# Shaping an antibody against RPB7, swap by swap

RPB7 is a subunit of RNA polymerase II, the enzyme that makes messenger RNA in eukaryotes. The site addressed here is a surface of strands and neighboring loops, with both hydrophobic and charged side chains.

Target sequence: MFFHVNLDHEILLHPRYFGPNLLQTVKQKLFSEVEGTCTGKYGFVVAVTTIDNIGVGLIQPGRGFVVYPVKYKAIVFRPFKGEVLEGIVTQVNKIGIFADIGPLSCFISKQSIPADMEFDSLSNPQCYKSKDEDAIIQVDDEIRIKIVGTRVDAKEIFAIGTLMDDYLGLIN

The binder is an antibody Fv, made of the variable domains of a heavy chain (HC) and a light chain (LC).

Starting sequences: VH: QVQLVQSGAEVKKPGASVKVSCKAFGYTSEVYFMHWVRQAPGQGLEWVGWIFFLYDKYNYAQKFQGRVTMTRDTSISTAYMELSRLRSDDTAVYYCARSRPNHPGEIIWGQGTMVTVSS VL: DIQMTQSPSSVSASVGDRVTIACRASTSVRNELNWYQQRPGKAPQLLIYAASNLKSGVPSRFSGSGSGTDFTLTINSLQPEDFATYYCQQYRYSPLTFGGGTKLEIK

The two are predicted to dock like this:
């Protein structure tokens, strides 16, 4: 799910970047430092939409740089429990399936894969295969995943998903 | 800033067991594979297995099935590899290495632990 | 298991030379291939990931190419610090497997 949120960030600026376009430099540094990163509470920052405030620079004695507090708005992506998302399989192994859901990763444990699908380590590529071999899930396949949880580490969100419901799994 | 620090060198007799630890320092997430790779003197690198730290799930190389056990303690950010029924050809440096599922360029290696198996 | 075959097993070269190391997989690993440098008594260090991506901090004289089954590590303008053993490693399949290594000796 995409959200539009208010965020704060501190920009550290070395004196070699001082010049007539200081504010432009702070803006560009903000974009490069926050876009494509996760804010654990708010999610993956897709794009900065507005810069609301660039505060007064605070000199850091003994460090040789200035700190600028910046308030901004951004579009973030954050998966939530019960959300159904489409993902691309990136890895298949005996413990389950790893997939990308947009900018984030998702793990589907073997216990969350329908019981009639078994890991086939001998195939190239390795895959999960139904007993009648009508359904095969392998790397690069598109799958529909229901989110059952998330793990939020300091700069990363990792989703936990299931294929154990109607209309989940391989998209053909 | 993430560092992997392994336990010290070990000398063991054939038939004994060894348990090597690998502690992560600095910021670490729980969403990673901890690999164990060994290198016998003058030889190449050989994968032993991995543990997925988040769910305590593992995968061992067939050669080590039944002799290796990989565990972790999330409260102290530490992974363990135990190898039993040691033989002289288990003499090697044992490395831990951390990888993340969606970050192939962010692999980090421990310093290695020499395990010597001799009569 | 996927066999990774490196050639040559050793090479002697002079400072300034261009060195090429080959790695072949027994089945396609697409681009899921790493290159490592290992100096004597040290842990392996990642040089190249995903067949061609240079790890941050690695000198630009290193490059990787290839996909599928055939891969190449190239060192342009060899430097004295490049004396080491080089390994390829695939990560598409379990178990992870390494090439046998290529020892680079400076003349």
């Amino acid at each position: 799910m995409f959200f539009h949120v208010n965020l704060d960030h501190e920009i550290l600026l070395h004196p070699r970047y001082f010049g007539p376009n200081l504010l432009q430099t702070v803006k560009q540094k903000l974009f490069s430092e926050v876009e494509g990163t996760c804010t654990g509470k708010y999610g993956f920052v897709v794009a900065v939409t507005t810069i609301d405030n660039i505060g007064v620079g605070l000199i850091q004695p003994g460090r040789g740089f200035v700190v600028y507090p910046v308030k901004y708005k951004a579009i973030v992506f954050r998966p939530f429990k019960g959300e159904v998302l489409e993902g691309i399989v990136t890895q298949v192994n005996k413990i389950g399936i790893f997939a990308d859901i947009g900018p984030l990763s998702c793990f589907i444990s073997k216990q969350s894969i329908p019981a009639d699908m078994e890991f086939d380590s001998l195939s190239n590529p390795q895959c999960y295969k139904s007993k009648d071999e009508d359904a095969i899930i392998q790397v690069d396949d598109e799958i529909r995943i229901k989110i059952v949880g998330t793990r939020v580490d300091a700069k990363e969100i990792f989703a936990i998903g299931t294929l154990m419901d109607d209309y989940l799994g391989l998209i053909n | 800033q993430v560092q992997l620090v392994q336990s010290g060198a070990e000398v063991k007799k054939p038939g004994a067991s060894v348990k090597v630890s690998c502690k992560a320092f600095g910021y670490t997430s729980e969403v990673y594979f901890m690999h164990w790779v060994r290198q016998a003197p003058g030889q190449g690198l050989e994968w032993v297995g991995w543990i997925f730290f988040l769910y305590d799930k593992y995968n061992y190389a067939q050669k080590f099935q039944g002799r290796v056990t990989m565990t972790r303690d999330t409260s102290i950010s530490t992974a363990y590899m135990e190898l039993s029924r040691l033989r002289s050809d288990d003499t090697a440096v044992y490395y831990c290495a951390r990888s993340r599922p969606n970050h192939p360029g962010e692999i980090i290696w421990g310093q290695g632990t020499m395990v010597t198996v001799s009569s | 298991d996927i066999q990774m075959t490196q050639s040559p097993s050793s090479v002697s070269a002079s400072v300034g030379d261009r060195v090429t190391i080959a790695c072949r997989a027994s089945t396609s690993v697409r681009n899921e291939l790493n290159w490592y440098q290992q100096r004597p008594g040290k842990a392996p260090q990642l040089l190249i990931y995903a067949a061609s991506n240079l790890k941050s901090g690695v000198p630009s004289r290193f490059s990787g190419s290839g996909s599928g089954t055939d891969f190449t590590l190239t060192i342009n303008s060899l430097q004295p610090e490049d004396f080491a053993t080089y390994y390829c490693q695939q990560y598409r399949y379990s178990p992870l497997t390494f090439g046998g290594g290529t020892k680079l000796e400076i003349k």

Numbering runs sequentially along each chain, without an antibody numbering scheme. All structures and effects on binding come from computer predictions, and none is measured. Each mutant is built on the working design, the best one so far, and compared with it.

## 1. HC H103K

HC His103, in CDR-H3, only grazes target Glu156. Is the H103K mutant predicted to bind more tightly than the starting design?

Result: No, about as tightly, so the swap is not kept. The lysine finds no lasting partner on the target, which suggests that this position contributes little in the starting pose.

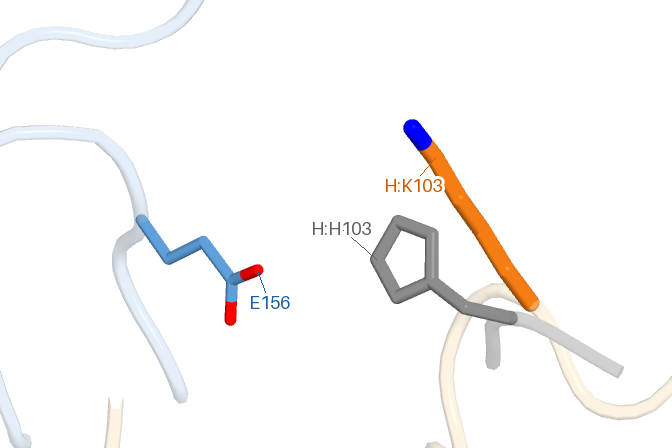
HC H103K near target Glu156, with the old side chain in gray, the new one in orange and the target in blue. Only one of the repeated predictions is pictured each time, with dashes for its possible hydrogen bonds; a bond that most other predictions lack is treated as absent in the text.

## 2. HC N102R

HC Asn102 hydrogen-bonds to target Ser105 and Glu156. True or false: with N102R, the antibody is predicted to bind less well than the working design.

Result: True, far less well. The prediction cannot settle on a pose. Arginine is much longer than asparagine and probably cannot fit where the small amide makes its bonds.

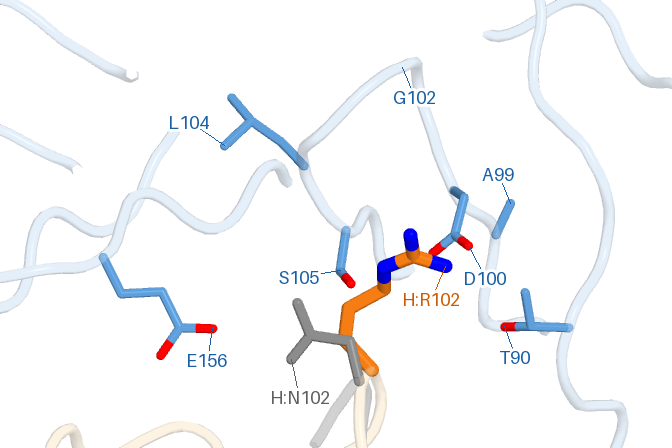
HC N102R laid onto the earlier pose, with target residues including Asp100, Ser105 and Glu156.

## 3. HC F33T

HC Phe33, in CDR-H1, rests against target Phe98. If the F33T mutant were made, would it lose grip?

Result: Yes, its predicted grip loosens sharply, and no reliable complex emerges. A small, polar threonine likely leaves a gap where the two aromatic residues meet.

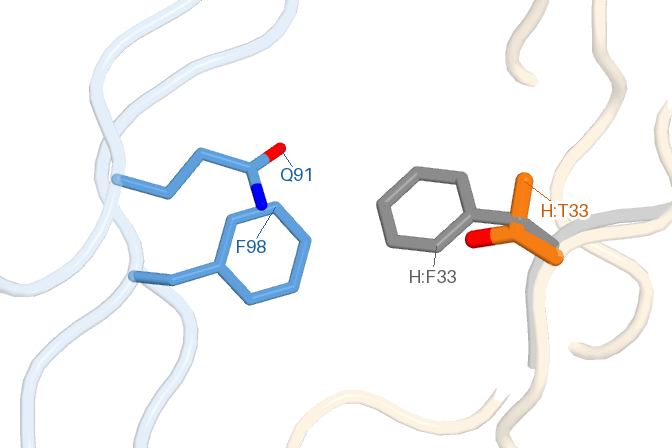
HC F33T overlaid on the earlier pose, beside target Gln91 and Phe98.

## 4. HC E30W

HC Glu30, also in CDR-H1, forms a salt bridge with target Arg151. Would E30W likely compromise the antibody's hold?

Result: Yes, the modelled hold is far weaker, and the antibody's placement becomes uncertain. Tryptophan removes the negative charge and adds a bulky ring, and either change could be responsible.

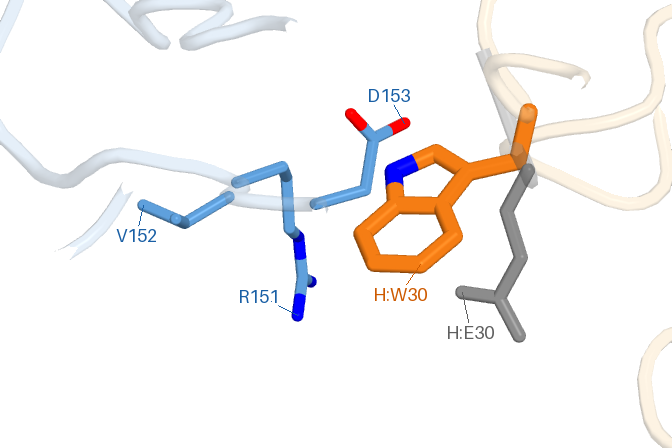
HC E30W with target Arg151, Val152 and Asp153.

## 5. HC E30H + R100K + N102S

HC Glu30 pairs with target Arg151, and HC Arg100 with target Glu156, while HC Asn102 hydrogen-bonds to target Ser105 and Glu156. Is E30H + R100K + N102S expected to enhance or reduce affinity?

Result: It is expected to reduce affinity greatly. No trustworthy pose remains. All the new residues are polar, but their altered reach or charge may leave the old partners unsatisfied. No single swap can be blamed.

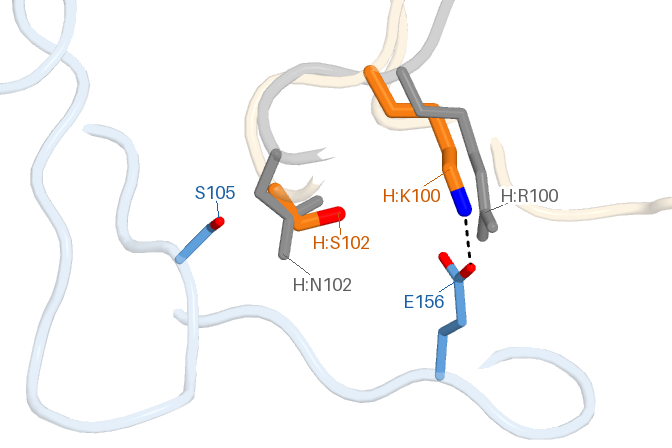
HC R100K + N102S with target Ser105 and Glu156.

## 6. HC F33L + HC H103Y + LC T27E

HC Phe33 lies against target Phe98, HC His103 brushes target Glu156, and LC Thr27 has no consistent contact. Is a mutant with leucine, tyrosine and glutamate in their places predicted to bind more tightly?

Result: No, far less tightly, and its binding mode is unresolved. Losing the ring at HC position 33 is a plausible cause, given F33T, but the other swaps may contribute.

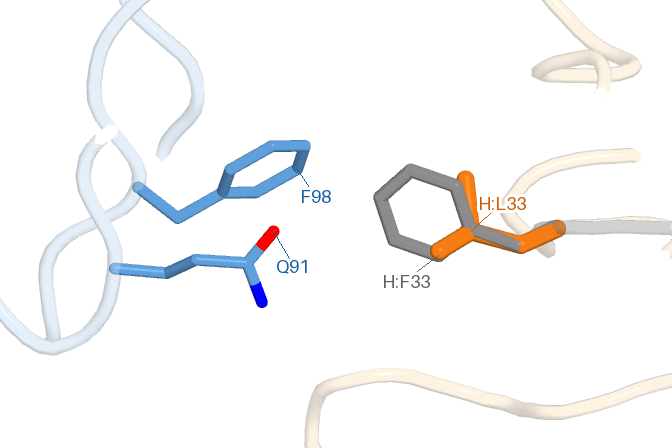
HC F33L placed on the earlier pose, next to target Gln91 and Phe98.

## 7. HC E30Q

Here glutamine replaces HC Glu30, the salt-bridge partner of target Arg151. True or false: with E30Q, predicted binding falls below that of the working design.

Result: True, and by a wide margin. The model offers no dependable pose. Glutamine keeps nearly the shape of glutamate but is neutral, so the charge itself seems to matter in this version of the interface.

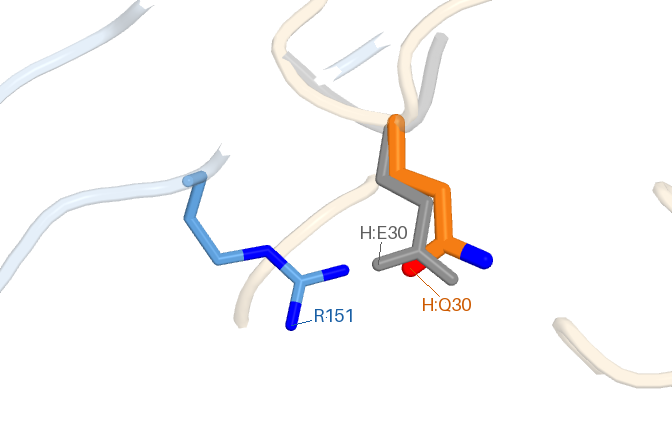
HC E30Q laid onto the earlier pose, with target Arg151.

## 8. HC Y55L + K57L + H103K

In CDR-H2, HC Tyr55 contacts target Phe107 and Ile160, and HC Lys57 leans on target Ile95. HC His103 skims target Glu156. Would Y55L + K57L + H103K cost the antibody its grip?

Result: No, the predicted grip tightens greatly, and this becomes the working design.

The pose shifts. HC Leu55 meets target Phe107, Arg151 and Phe158, and HC Leu57 spans target Ile95 and Phe107, while HC Lys103 has no stable contact. HC Ser29 and the backbone of HC Glu30 gain hydrogen bonds to target Asp153, and HC Val31 reaches target Glu156. In exchange, HC Trp50 leaves target Asn93, and HC Phe52 leaves target Ile95 and Phe107.

Leucines plausibly suit this hydrophobic patch better than a bulky tyrosine and a charged lysine. H103K made little difference alone, which points toward the leucines, though their separate shares are unknown.

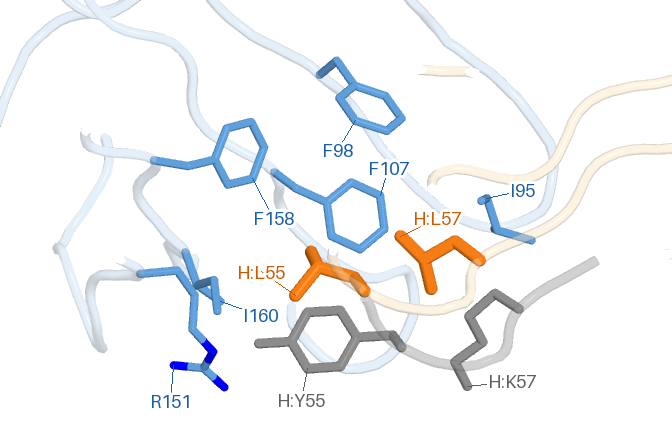
HC Y55L + K57L with target Ile95, Phe98, Phe107, Arg151, Phe158 and Ile160.

## 9. HC F33S

In the shifted pose, HC Phe33 still sits against target Phe98. Would F33S likely compromise the hold?

Result: Yes, the computed hold weakens severely, with no convincing placement on the target. Serine is probably too small and polar to stand in for the ring.

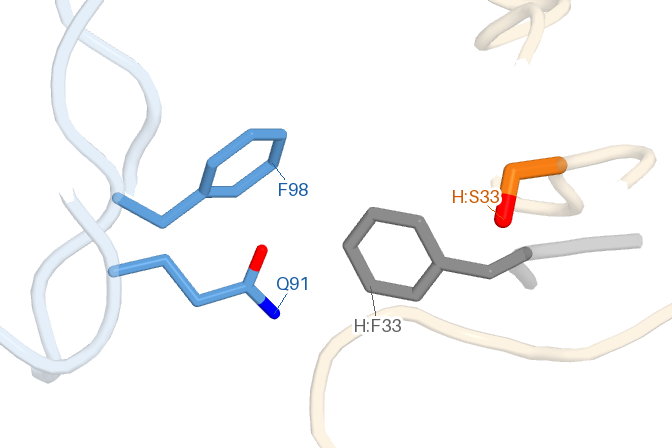
HC F33S beside target Gln91 and Phe98.

## 10. HC F33I

This time isoleucine replaces HC Phe33 opposite target Phe98. Is F33I expected to raise or lower affinity?

Result: It is expected to lower affinity a great deal. The pose moves, and HC Ile33 only just reaches target Gln91 and Phe98. HC Pro101 gains contact with target Phe98, but HC Asn102 loses its hydrogen bond to the backbone of target Pro103. Being hydrophobic is apparently not enough here: the position seems to need the ring's length and flat face.

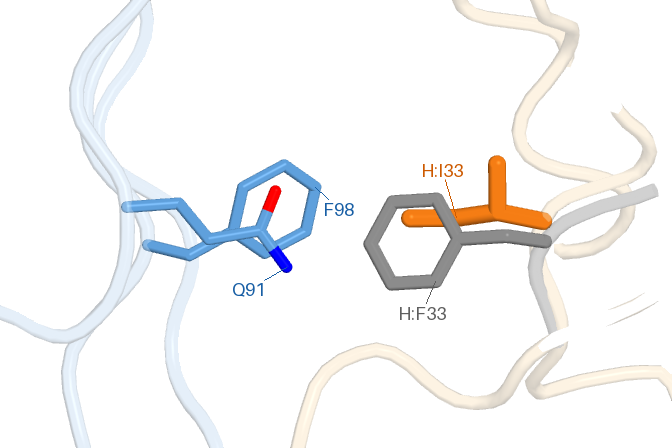
HC F33I with target Gln91 and Phe98.

## 11. HC L57F + HC N102M + LC S94K

HC Leu57 touches target Ile95 and Phe107, HC Asn102 bonds to the backbone of target Pro103, and LC Ser94 grazes target Val92 and Gln126. Is a mutant with phenylalanine, methionine and lysine at these positions predicted to bind more tightly?

Result: No, much less tightly, and the complex is poorly defined. Methionine cannot reproduce the amide's hydrogen bonding, and phenylalanine may crowd its neighbors, but the effects cannot be separated.

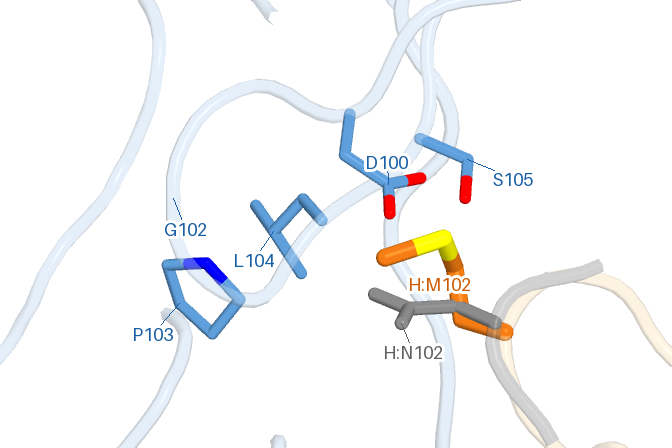
HC N102M overlaid on the earlier pose, with target residues including Pro103, Leu104 and Ser105.

## 12. HC E30T

HC Glu30 now hydrogen-bonds through its backbone to target Asp153. True or false: with E30T, the antibody is no longer expected to bind as well.

Result: True, predicted binding is far weaker, and no clear pose appears. Threonine could in principle make the same backbone bond, so that contact does not explain the loss. Every replacement tried here removes a negative charge, which may still matter.

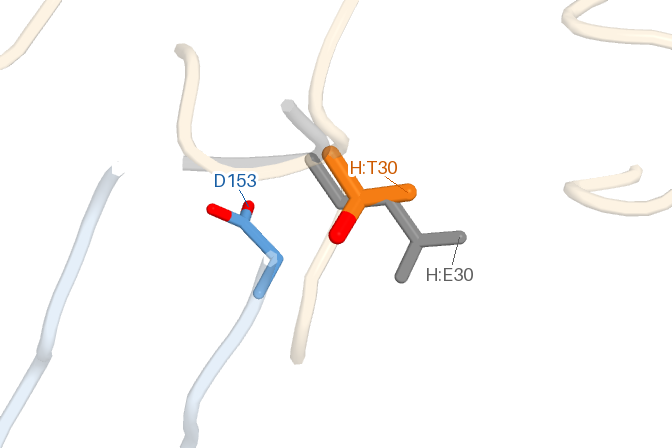
HC E30T placed on the earlier pose, with target Asp153.

## 13. HC R100H

HC Arg100, in CDR-H3, makes a salt bridge with target Glu156. If the R100H mutant were made, would it lose grip?

Result: No, its predicted grip tightens, and the swap joins the working design. HC His100 hydrogen-bonds to the same glutamate. Nearby, HC Pro101 settles against target Ser105, and HC Asn102 gains a hydrogen bond to that serine. The shorter histidine may let the loop sit better while keeping a polar link.

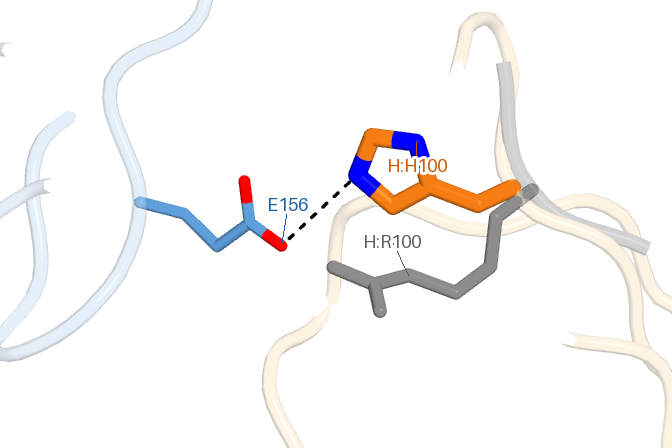
HC R100H with target Glu156.

## 14. HC S29A + HC L57V + LC S94T

HC Ser29 rests on target Glu156, HC Leu57 covers target Ile95 and Phe107, and LC Ser94 lightly touches target Gln126. Would swapping in alanine, valine and threonine likely compromise the hold?

Result: Yes, the predicted hold is much weaker, and the pose becomes unreliable. Valine may be too short to span the hydrophobic patch, although any of these modest changes could contribute.

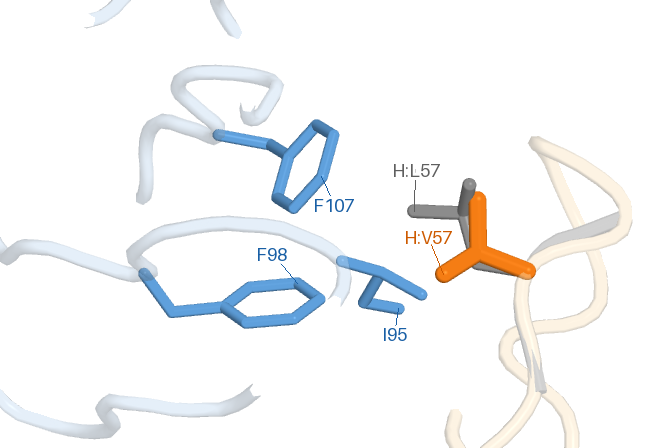
HC L57V laid onto the earlier pose, with target Ile95, Phe98 and Phe107.

## 15. HC L54D + L57I + N102S

HC Leu54 lies against target Arg151 and Phe158, and HC Leu57 against target Ile95 and Phe107. HC Asn102 bonds to target Ser105 and the backbone of target Pro103. Is L54D + L57I + N102S expected to enhance or reduce affinity?

Result: A large reduction is expected, with no well-defined complex. Aspartate might pair with the arginine, but burying its charge beside a phenylalanine is probably costly. Isoleucine's different branching and serine's shorter reach are also possible causes.

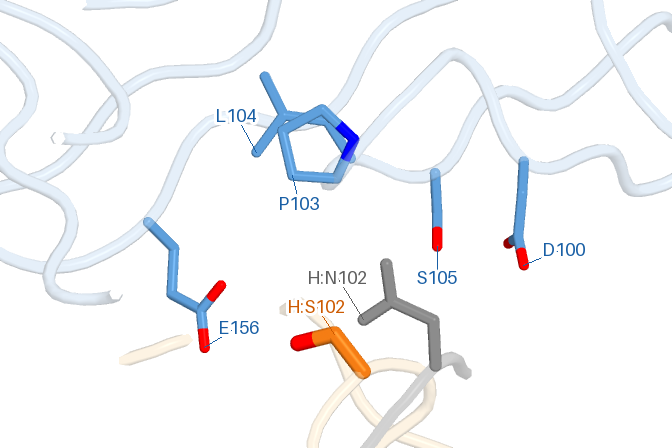
HC N102S overlaid on the earlier pose, with target residues including Pro103, Ser105 and Glu156.

## 16. LC E32R

LC Glu32, in CDR-L1, sits close to target Asp140, and both are negatively charged. Is the E32R mutant predicted to bind more tightly than the working design?

Result: Yes, more tightly, and the swap is kept. LC Arg32 forms a salt bridge with target Asp140, so the gain likely comes from turning repulsion into attraction.

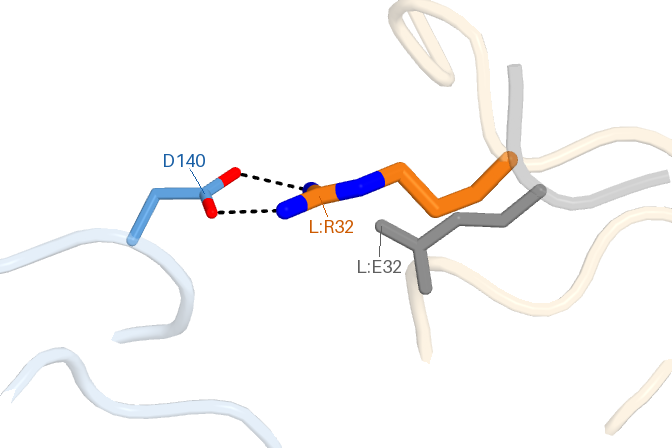
LC E32R with target Asp140.

## The final design

Mutant 16 is the best of the series, carrying HC Y55L + K57L + R100H + H103K and LC E32R. It is predicted to bind far better than the start, and its interface is modelled with confidence.

Final sequences: VH: QVQLVQSGAEVKKPGASVKVSCKAFGYTSEVYFMHWVRQAPGQGLEWVGWIFFLLDLYNYAQKFQGRVTMTRDTSISTAYMELSRLRSDDTAVYYCARSHPNKPGEIIWGQGTMVTVSS VL: DIQMTQSPSSVSASVGDRVTIACRASTSVRNRLNWYQQRPGKAPQLLIYAASNLKSGVPSRFSGSGSGTDFTLTINSLQPEDFATYYCQQYRYSPLTFGGGTKLEIK

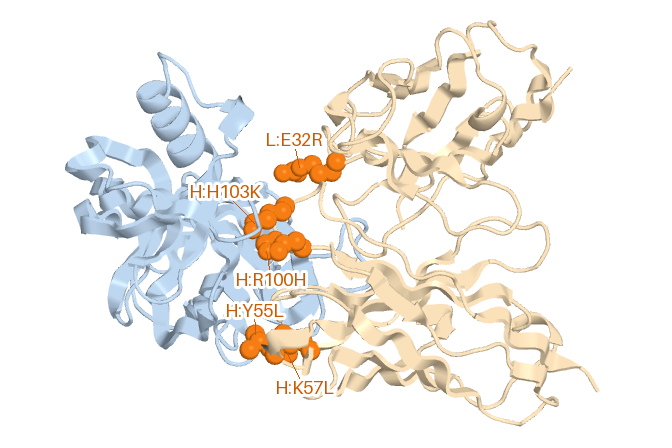
The whole final complex, with the target in pale blue, the antibody in pale orange and side chains that differ from the start as orange spheres.

## What RPB7 wants from a binder

The predictions favor a closely fitted hydrophobic center. HC Phe33, Trp50 and Phe52 gather around target Phe98, while leucines at HC positions 54, 55 and 57 cover target Ile95, Phe107 and Phe158. The evidence is clearest at HC position 33, where even isoleucine cannot replace the aromatic ring.

In CDR-H3, they favor compact hydrogen-bonding side chains: HC His100 for target Glu156, and HC Asn102 for target Ser105 and the Pro103 backbone. HC Lys103 also pairs with target Glu156 in the final model, though that swap shows no benefit when tried alone. Around target Asp140 they favor positive charge, supplied by LC Arg30, Arg32 and Arg92.

The predictions argue against shrinking HC Phe33, putting a long arginine at HC position 102, or leaving an acidic residue facing target Asp140. They also favor keeping HC Glu30: it is not among the final design's main contacts, yet every mutant that replaces it fares far worse.